Designing a nanobody against acyl-CoA dehydrogenase

The target is acyl-CoA dehydrogenase from Rhodospirillales: MVGRSAVIRRQLTLAINAALGDETRYAAKLQAGGDFGAAKLAWAAIAEIRLALGSCASHDDDVYALHLGESLMDKRRDYLDLWDDPDGIGTSSFSRILDLVDSVT

The starting nanobody, numbered sequentially along its chain, is: QVQLVESGGGLVQAGGSLRLSCAASGSSFSIDVVGWYRQAPGKQREVVATSISPRIIKYADSVKGRFTISRDNDKNTVDLQMNNLKPEDTADYYCRAAFIDSSFSLYSYWGQGTQVTVSS

The predicted pose of the binder on its target:
Amino acid sequence: MVGRSAVIRRQLTLAINAALGDETRYAAKLQAGGDFGAAKLAWAAIAEIRLALGSCASHDDDVYALHLGESLMDKRRDYLDLWDDPDGIGTSSFSRILDLVDSVT
Amino acid sequence: QVQLVESGGGLVQAGGSLRLSCAASGSSFSIDVVGWYRQAPGKQREVVATSISPRIIKYADSVKGRFTISRDNDKNTVDLQMNNLKPEDTADYYCRAAFIDSSFSLYSYWGQGTQVTVSS
């Protein structure tokens, strides 16, 4: 029987992957519409989120969401400082994933 | 290593114009995102203008209609044209540029600043 923390982590991971699918479709739509600069920024945010998922994979289940949240908050700050718009391209991608992390912490 | 150098600051009378330029040094360098920021004495640094892409440009309300950000592909520079300057525009002006590499990692750099003084 898997523990409660392992179930929460698995459900969080599935939700994040579904949200990244939506973010990927958004980035692809920007690129198809010819807004290559905005698409590149959206792709960069998606890549940074996936990197954080991979780098946090070795944490124990009961602290996984905390460490992932800290890593994503640091990366979101980089984008916020650059754009100074919490709803801006890239920043909003981090915010969406952080909302999922916060829902289980 | 990328370095950003601002130029074009100086003293100008109210109603006048200045053109600031930000030159990026570094071979094969292409700026993806650029912004102009300013800091008046005793105040926090604030965003003046940002260009996330050629189509997405945002200005602070206090400068909208007076300032224009533009890119010069031949010189690999980013300019801020400042028209109808007011004493409240007096500040140190900084450019910030970011690029996204082929691995989609974001890197950003600040310039050293150039001072703009607008006399009444």

All effects on binding described here, like the structures behind them, are computed predictions rather than laboratory measurements.

1. What happens when the binder's Ile56, in CDR2, changes to His? Predicted binding is greatly improved, and this design becomes the template for further changes. The starting nanobody has no reliable placement on the target, but now His56 hydrogen-bonds to target Asp35 and rests against Ala38 and Ile89. Histidine probably suits this spot because it offers both a flat packing surface and a polar group.

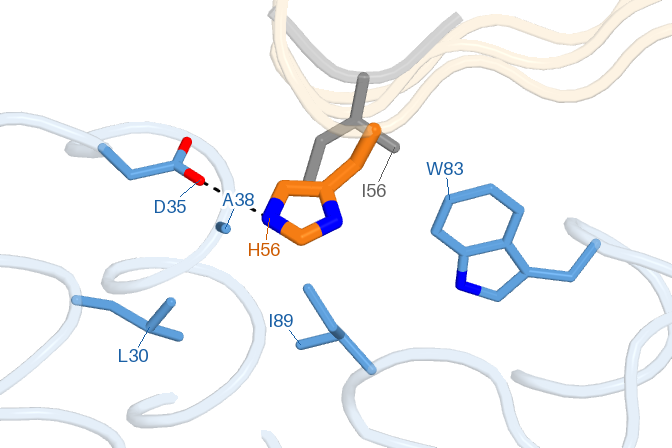
Ile56 to His, with the old side chain gray, the new one orange, and target residues including Asp35, Ala38 and Ile89 blue. Each close-up shows one of several predicted models, with close polar atoms joined by dashes; the text follows the consensus of the predictions, so the two can differ.

2. How does the template respond to Asp32 to Glu in CDR1, with Arg55 to Ser and His56 to Asn in CDR2? Predicted binding is sharply reduced, so the template stays. Glu32 keeps the salt bridge to target Lys40, and Ser55 hydrogen-bonds to target Asp35 instead of the Gly33 backbone. Asn56 loses histidine's hydrogen bond and only grazes its partners, a plausible cause that this combination cannot isolate.

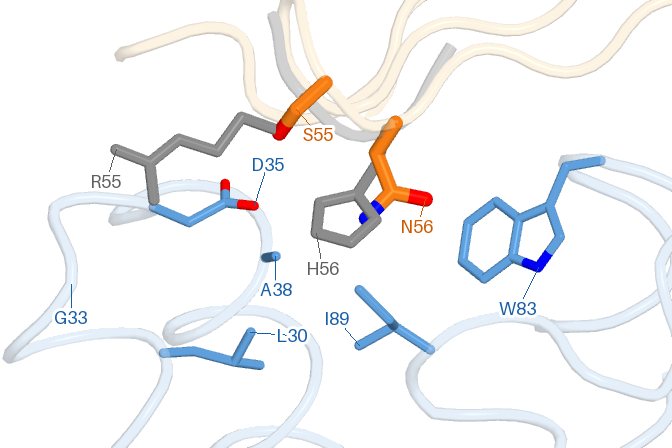
His56 to Asn and Arg55 to Ser, near target Gly33, Asp35, Ala38 and Ile89.

3. What does Phe104 to Trp do in CDR3? It improves predicted binding and joins the template. Phenylalanine lies against Lys40, Trp43 and Ala44 on a target helix, and tryptophan also reaches Ala47. The wider ring seems to outweigh a few contacts lost elsewhere.

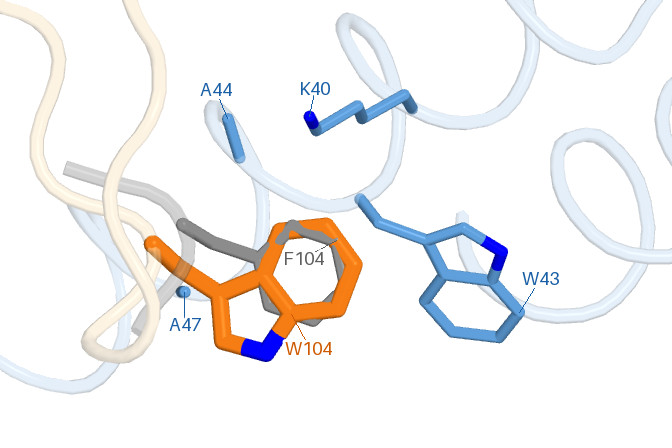
Phe104 to Trp, beside target Lys40, Trp43, Ala44 and Ala47.

4. What follows from Arg96 to Leu and Ile100 to Leu, both in CDR3? Predicted binding is greatly reduced, and neither is kept. In the template, Arg96 touches target Leu82, while Ile100 fits against target Lys40, Leu41 and Ala44. The variant cannot be placed with confidence, so no contacts show which change matters.

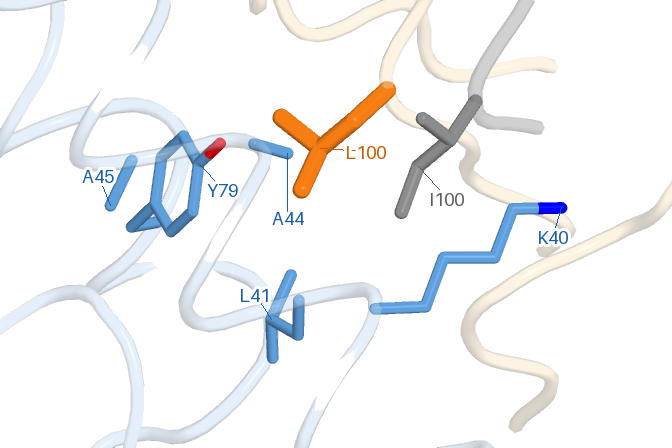
Ile100 to Leu, overlaid on the template's pose near target Lys40, Leu41 and Ala44.

5. How does Asp32 to Trp fare? Predicted binding is strongly reduced, and the change is dropped. No dependable binding arrangement emerges. A bulky, neutral ring cannot replace aspartate's salt bridge to target Lys40, which may explain the loss.

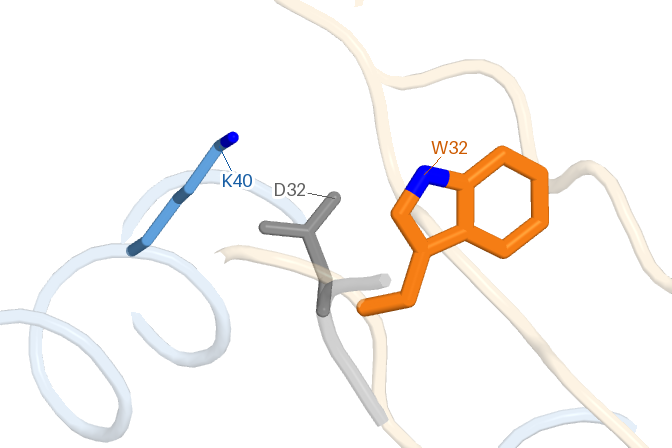
Asp32 to Trp, overlaid on the template's pose beside target Lys40.

6. And Asp32 to Glu on its own? Predicted binding is reduced, so Asp32 remains. Both acids form the salt bridge with target Lys40, and the contacts do not explain the difference. The shorter side chain may simply fit the distance better.

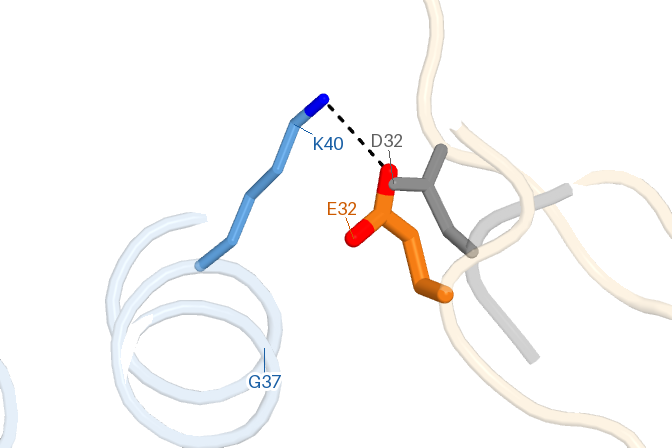
Asp32 to Glu, with target Gly37 and Lys40.

7. What comes of pairing Lys58 to Arg, in CDR2, with Ile100 to Val? The pair reduces predicted binding and is set aside. Arg58 preserves the salt bridge to target Asp85 but gives up lysine's contact with Trp83, and the shorter Val100 no longer reaches target Leu41. Either loss of packing could be responsible.

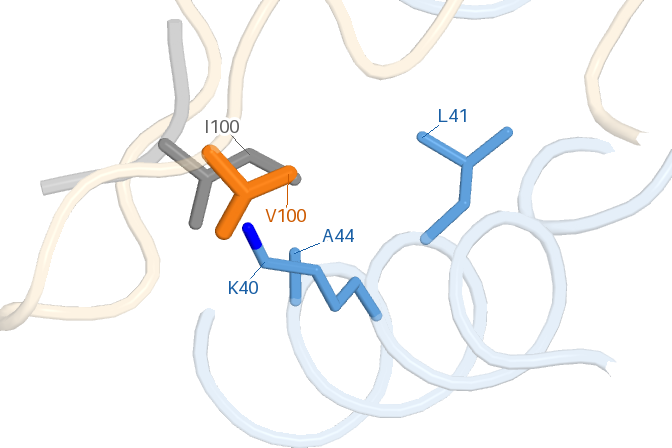
Ile100 to Val, with target Lys40, Leu41 and Ala44.

8. What if Phe29 to Ser, in CDR1, accompanies His56 to Ile and Trp104 to Ala? Predicted binding is heavily reduced, and the template stands. Position 29 has no consistent target contact either way. Ile56 cannot hydrogen-bond to target Asp35, and Ala104 touches only Ala44 of the target patch that tryptophan covers. These losses are the likeliest causes, though their shares are unknown.

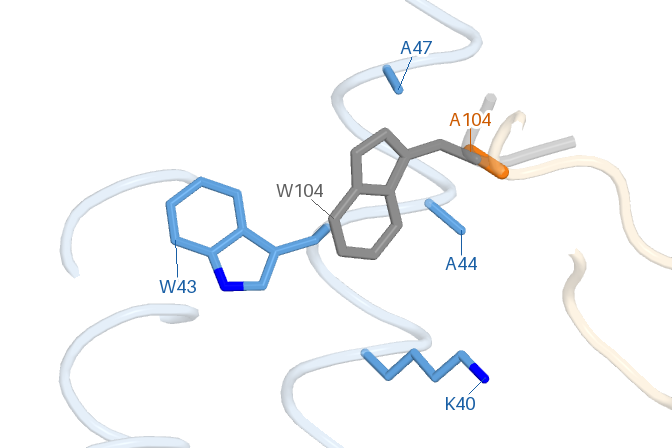
Trp104 to Ala, facing target Lys40, Trp43, Ala44 and Ala47.

9. How do Ile52 to Pro, in CDR2, and Ile100 to Val perform together? They reduce predicted binding and are not carried forward. Both positions lose contact with target Leu41, as does the binder's Val33. Uncovering this hydrophobic side chain probably costs more than new contacts elsewhere repay.

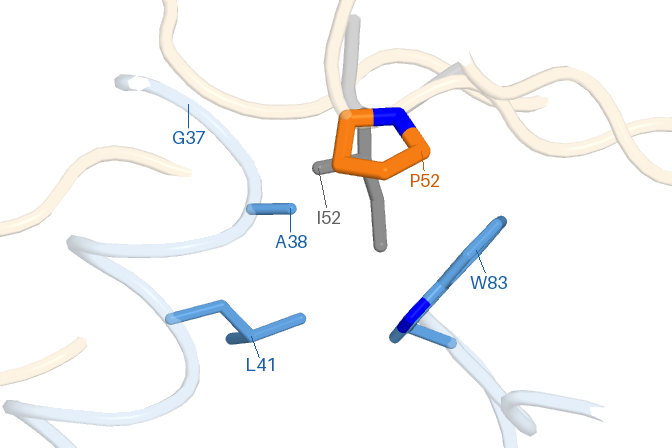
Ile52 to Pro, near target Ala38, Leu41 and Trp83.

10. What is the effect of Arg96 to Gly alone? Predicted binding is greatly reduced, so arginine stays. The template's Arg96 leans on target Leu82, whereas the variant finds no convincing pose. That modest contact hardly explains so large an effect, and glycine may also loosen the base of CDR3.

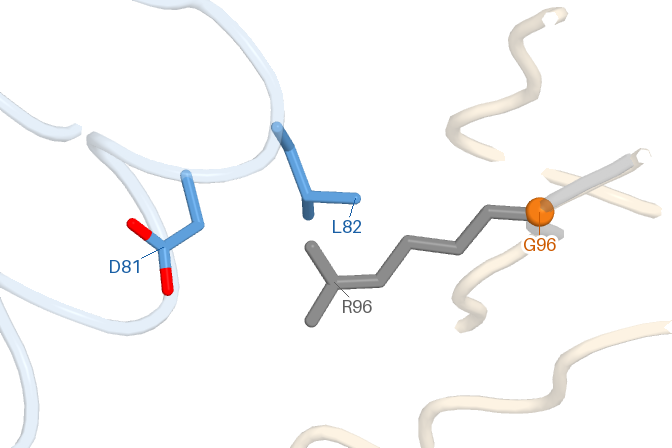
Arg96 to Gly, overlaid on the template's pose near target Asp81 and Leu82.

11. What results from Val34 to Ala in CDR1, Thr50 to Tyr in CDR2 and Ser108 to Gly in CDR3? Predicted binding is improved, and all three enter the template. Thr50 only brushes the target, but Tyr50 lies against target Trp83 and Asp85 and hydrogen-bonds to the latter. Ala34 and Gly108 make only glancing contact, while the binder's framework Tyr37 gains hydrogen bonds to the target backbone at Leu82 and Trp83. Tyr50 is an appealing explanation, but the smaller residues may contribute by making room.

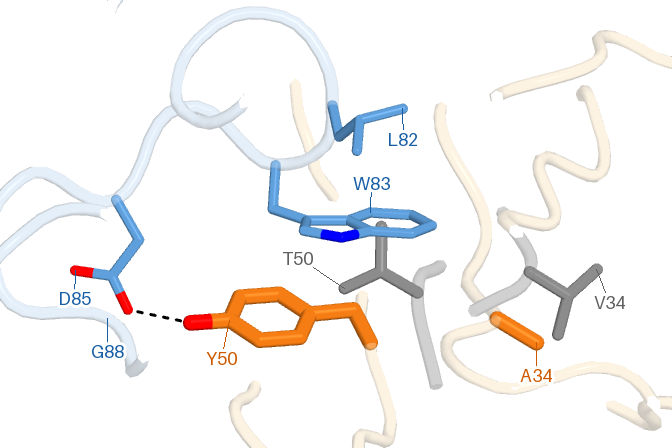
Thr50 to Tyr and Val34 to Ala, with target Leu82, Trp83 and Asp85.

12. Where does Arg55 to Tyr lead? Predicted binding is essentially unchanged, and the template keeps arginine. Tyrosine still sits against target Asp35 but lacks the hydrogen bond to the Gly33 backbone, suggesting that this bond is dispensable.

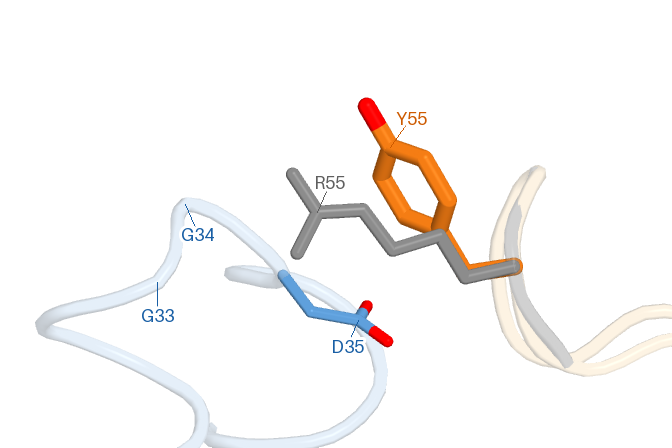
Arg55 to Tyr, beside target Gly33, Gly34 and Asp35.

13. What about Val33 to Asn in CDR1, with Tyr50 to Arg and Ser53 to Asp in CDR2? Predicted binding is severely reduced, and all are discarded. In the template, Val33 contacts target Leu41 and Trp83, Tyr50 meets target Trp83 and Asp85, and Ser53 hydrogen-bonds to target Asp35. The variant's placement is uncertain, but lost hydrophobic packing and repulsion between Asp53 and target Asp35 are both plausible.

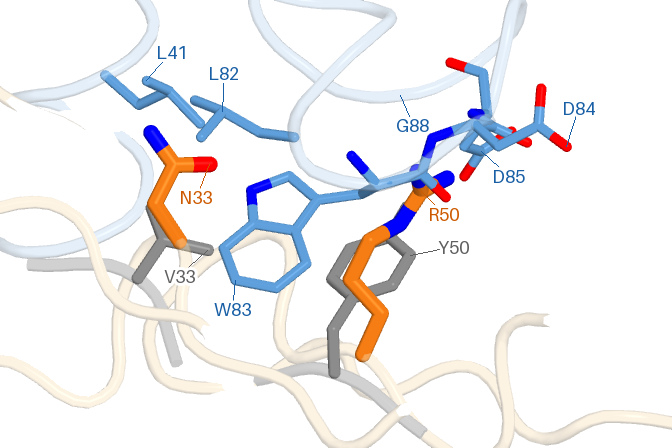
Tyr50 to Arg and Val33 to Asn, overlaid on the template's pose near target Leu41, Trp83 and Asp85.

14. What does Ile100 to Val do by itself? It reduces predicted binding, so isoleucine is retained. Valine, one carbon smaller, keeps target Lys40 and Ala44 but misses Leu41. The binder's Leu106 picks up that leucine, apparently without making up the loss. This change may therefore account for part of the results in trials 7 and 9.

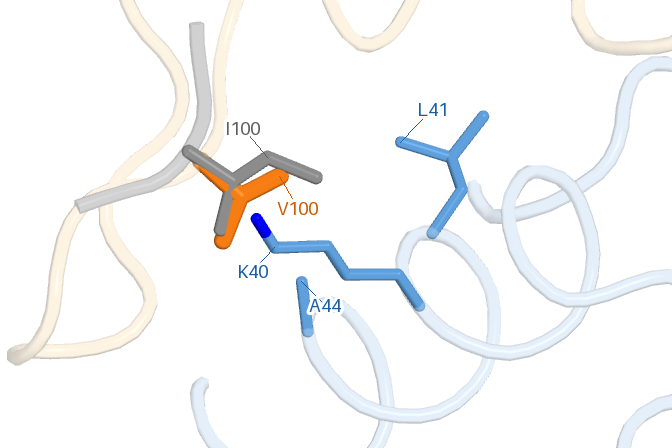
Ile100 to Val, alongside target Lys40, Leu41 and Ala44.

15. How does the binder take Tyr50 to Asn and Ser53 to Thr, plus Ala98 to Phe in CDR3? Predicted binding is greatly reduced, and the template holds. The binder shifts on the target: Asn50 loses tyrosine's contacts with target Trp83 and Asp85, and Thr53 meets target Gly37 and Ala38 instead of bonding to Asp35. Phe98 keeps target Leu82 and adds Asp78. Its bulk might drive the shift, but the changes cannot be separated.

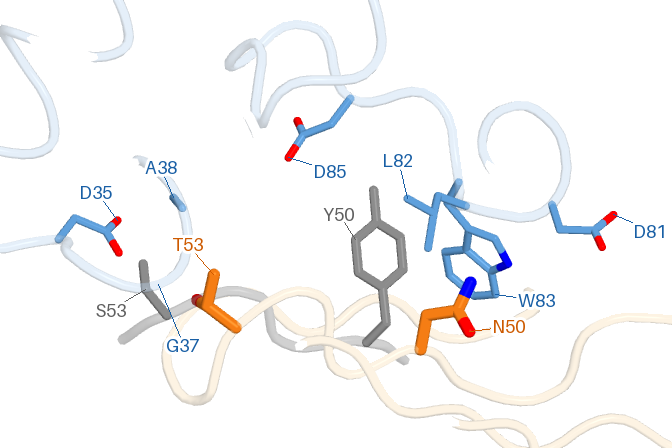
Ser53 to Thr and Tyr50 to Asn, with target Asp35, Ala38, Trp83 and Asp85.

16. What happens with Val33 to Tyr? Predicted binding is sharply reduced, and valine stays. Tyrosine keeps target Trp83 and gains a hydrogen bond to the Leu82 backbone, but leaves Leu41. The binder's Tyr37 and Val47 also lose their packing against target Trp83, suggesting that the large ring disturbs a close fit.

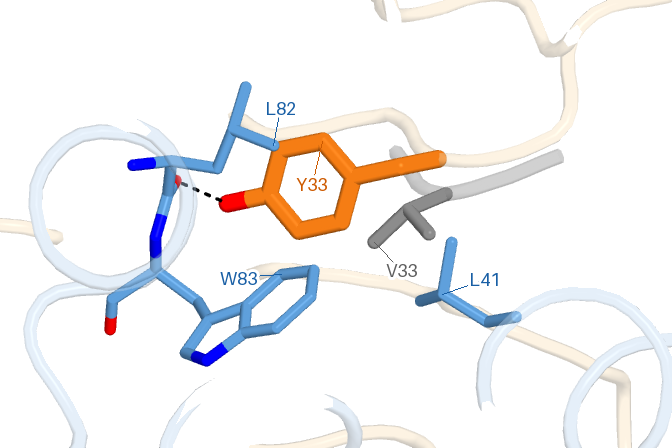
Val33 to Tyr, among target Leu41, Leu82 and Trp83.

17. How do Ile52 to Val and, in CDR3, Leu106 to Ile fare together? Predicted binding is improved, and both are adopted. Val52 keeps target Ala38 and Leu41 while releasing Ile89, and Ile106 meets target Tyr79 and Leu82 just as leucine does. The contacts do not explain the gain, and neither change can be credited alone.

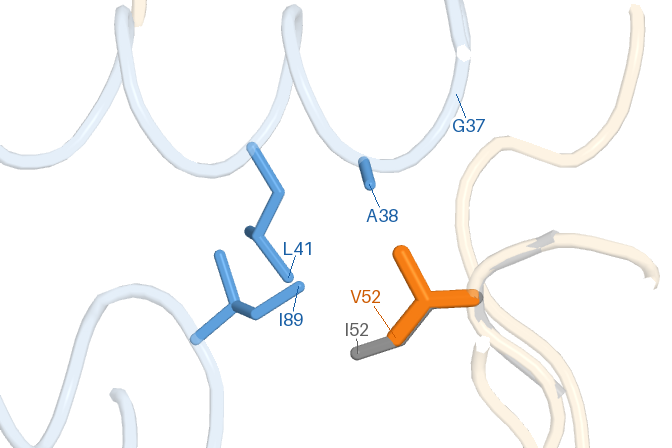
Ile52 to Val, near target Ala38, Leu41 and Ile89.

The best design overall carries Val34 to Ala, Thr50 to Tyr, Ile52 to Val, Ile56 to His, Phe104 to Trp, Leu106 to Ile and Ser108 to Gly. Its interface is confidently modelled, and its predicted binding is greatly improved over the start.

Its sequence is: QVQLVESGGGLVQAGGSLRLSCAASGSSFSIDVAGWYRQAPGKQREVVAYSVSPRHIKYADSVKGRFTISRDNDKNTVDLQMNNLKPEDTADYYCRAAFIDSSWSIYGYWGQGTQVTVSS

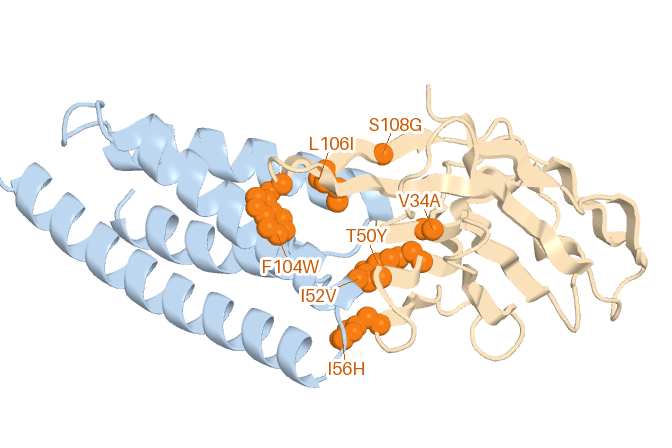
The final complex, with the target pale blue, the binder pale orange, and side chains that differ from the start as orange spheres.

The predictions favor a binder that covers the target's hydrophobic Leu41, Leu82 and Trp83 with closely fitted side chains. On the binder, that means compact Val33 and Val52, the full reach of Ile100, and aliphatic Ile106. Tyr37 adds hydrogen bonds to the target backbone, Arg96 rests on target Leu82, and the broad ring of Trp104 spans target Trp43, Ala44 and Ala47.

Around this core, they favor polar partners for the target's charges: His56 and Ser53 for target Asp35, the short acid Asp32 for target Lys40, and Tyr50 and Lys58 for target Asp85. Binder position 55 accepts either arginine or tyrosine. Single changes argue against Glu or Trp at 32, Tyr at 33, Gly at 96 and Val at 100. Combined changes suggest, less firmly, avoiding a small residue at 104 or the loss of hydrogen bonds from positions 50, 53 and 56.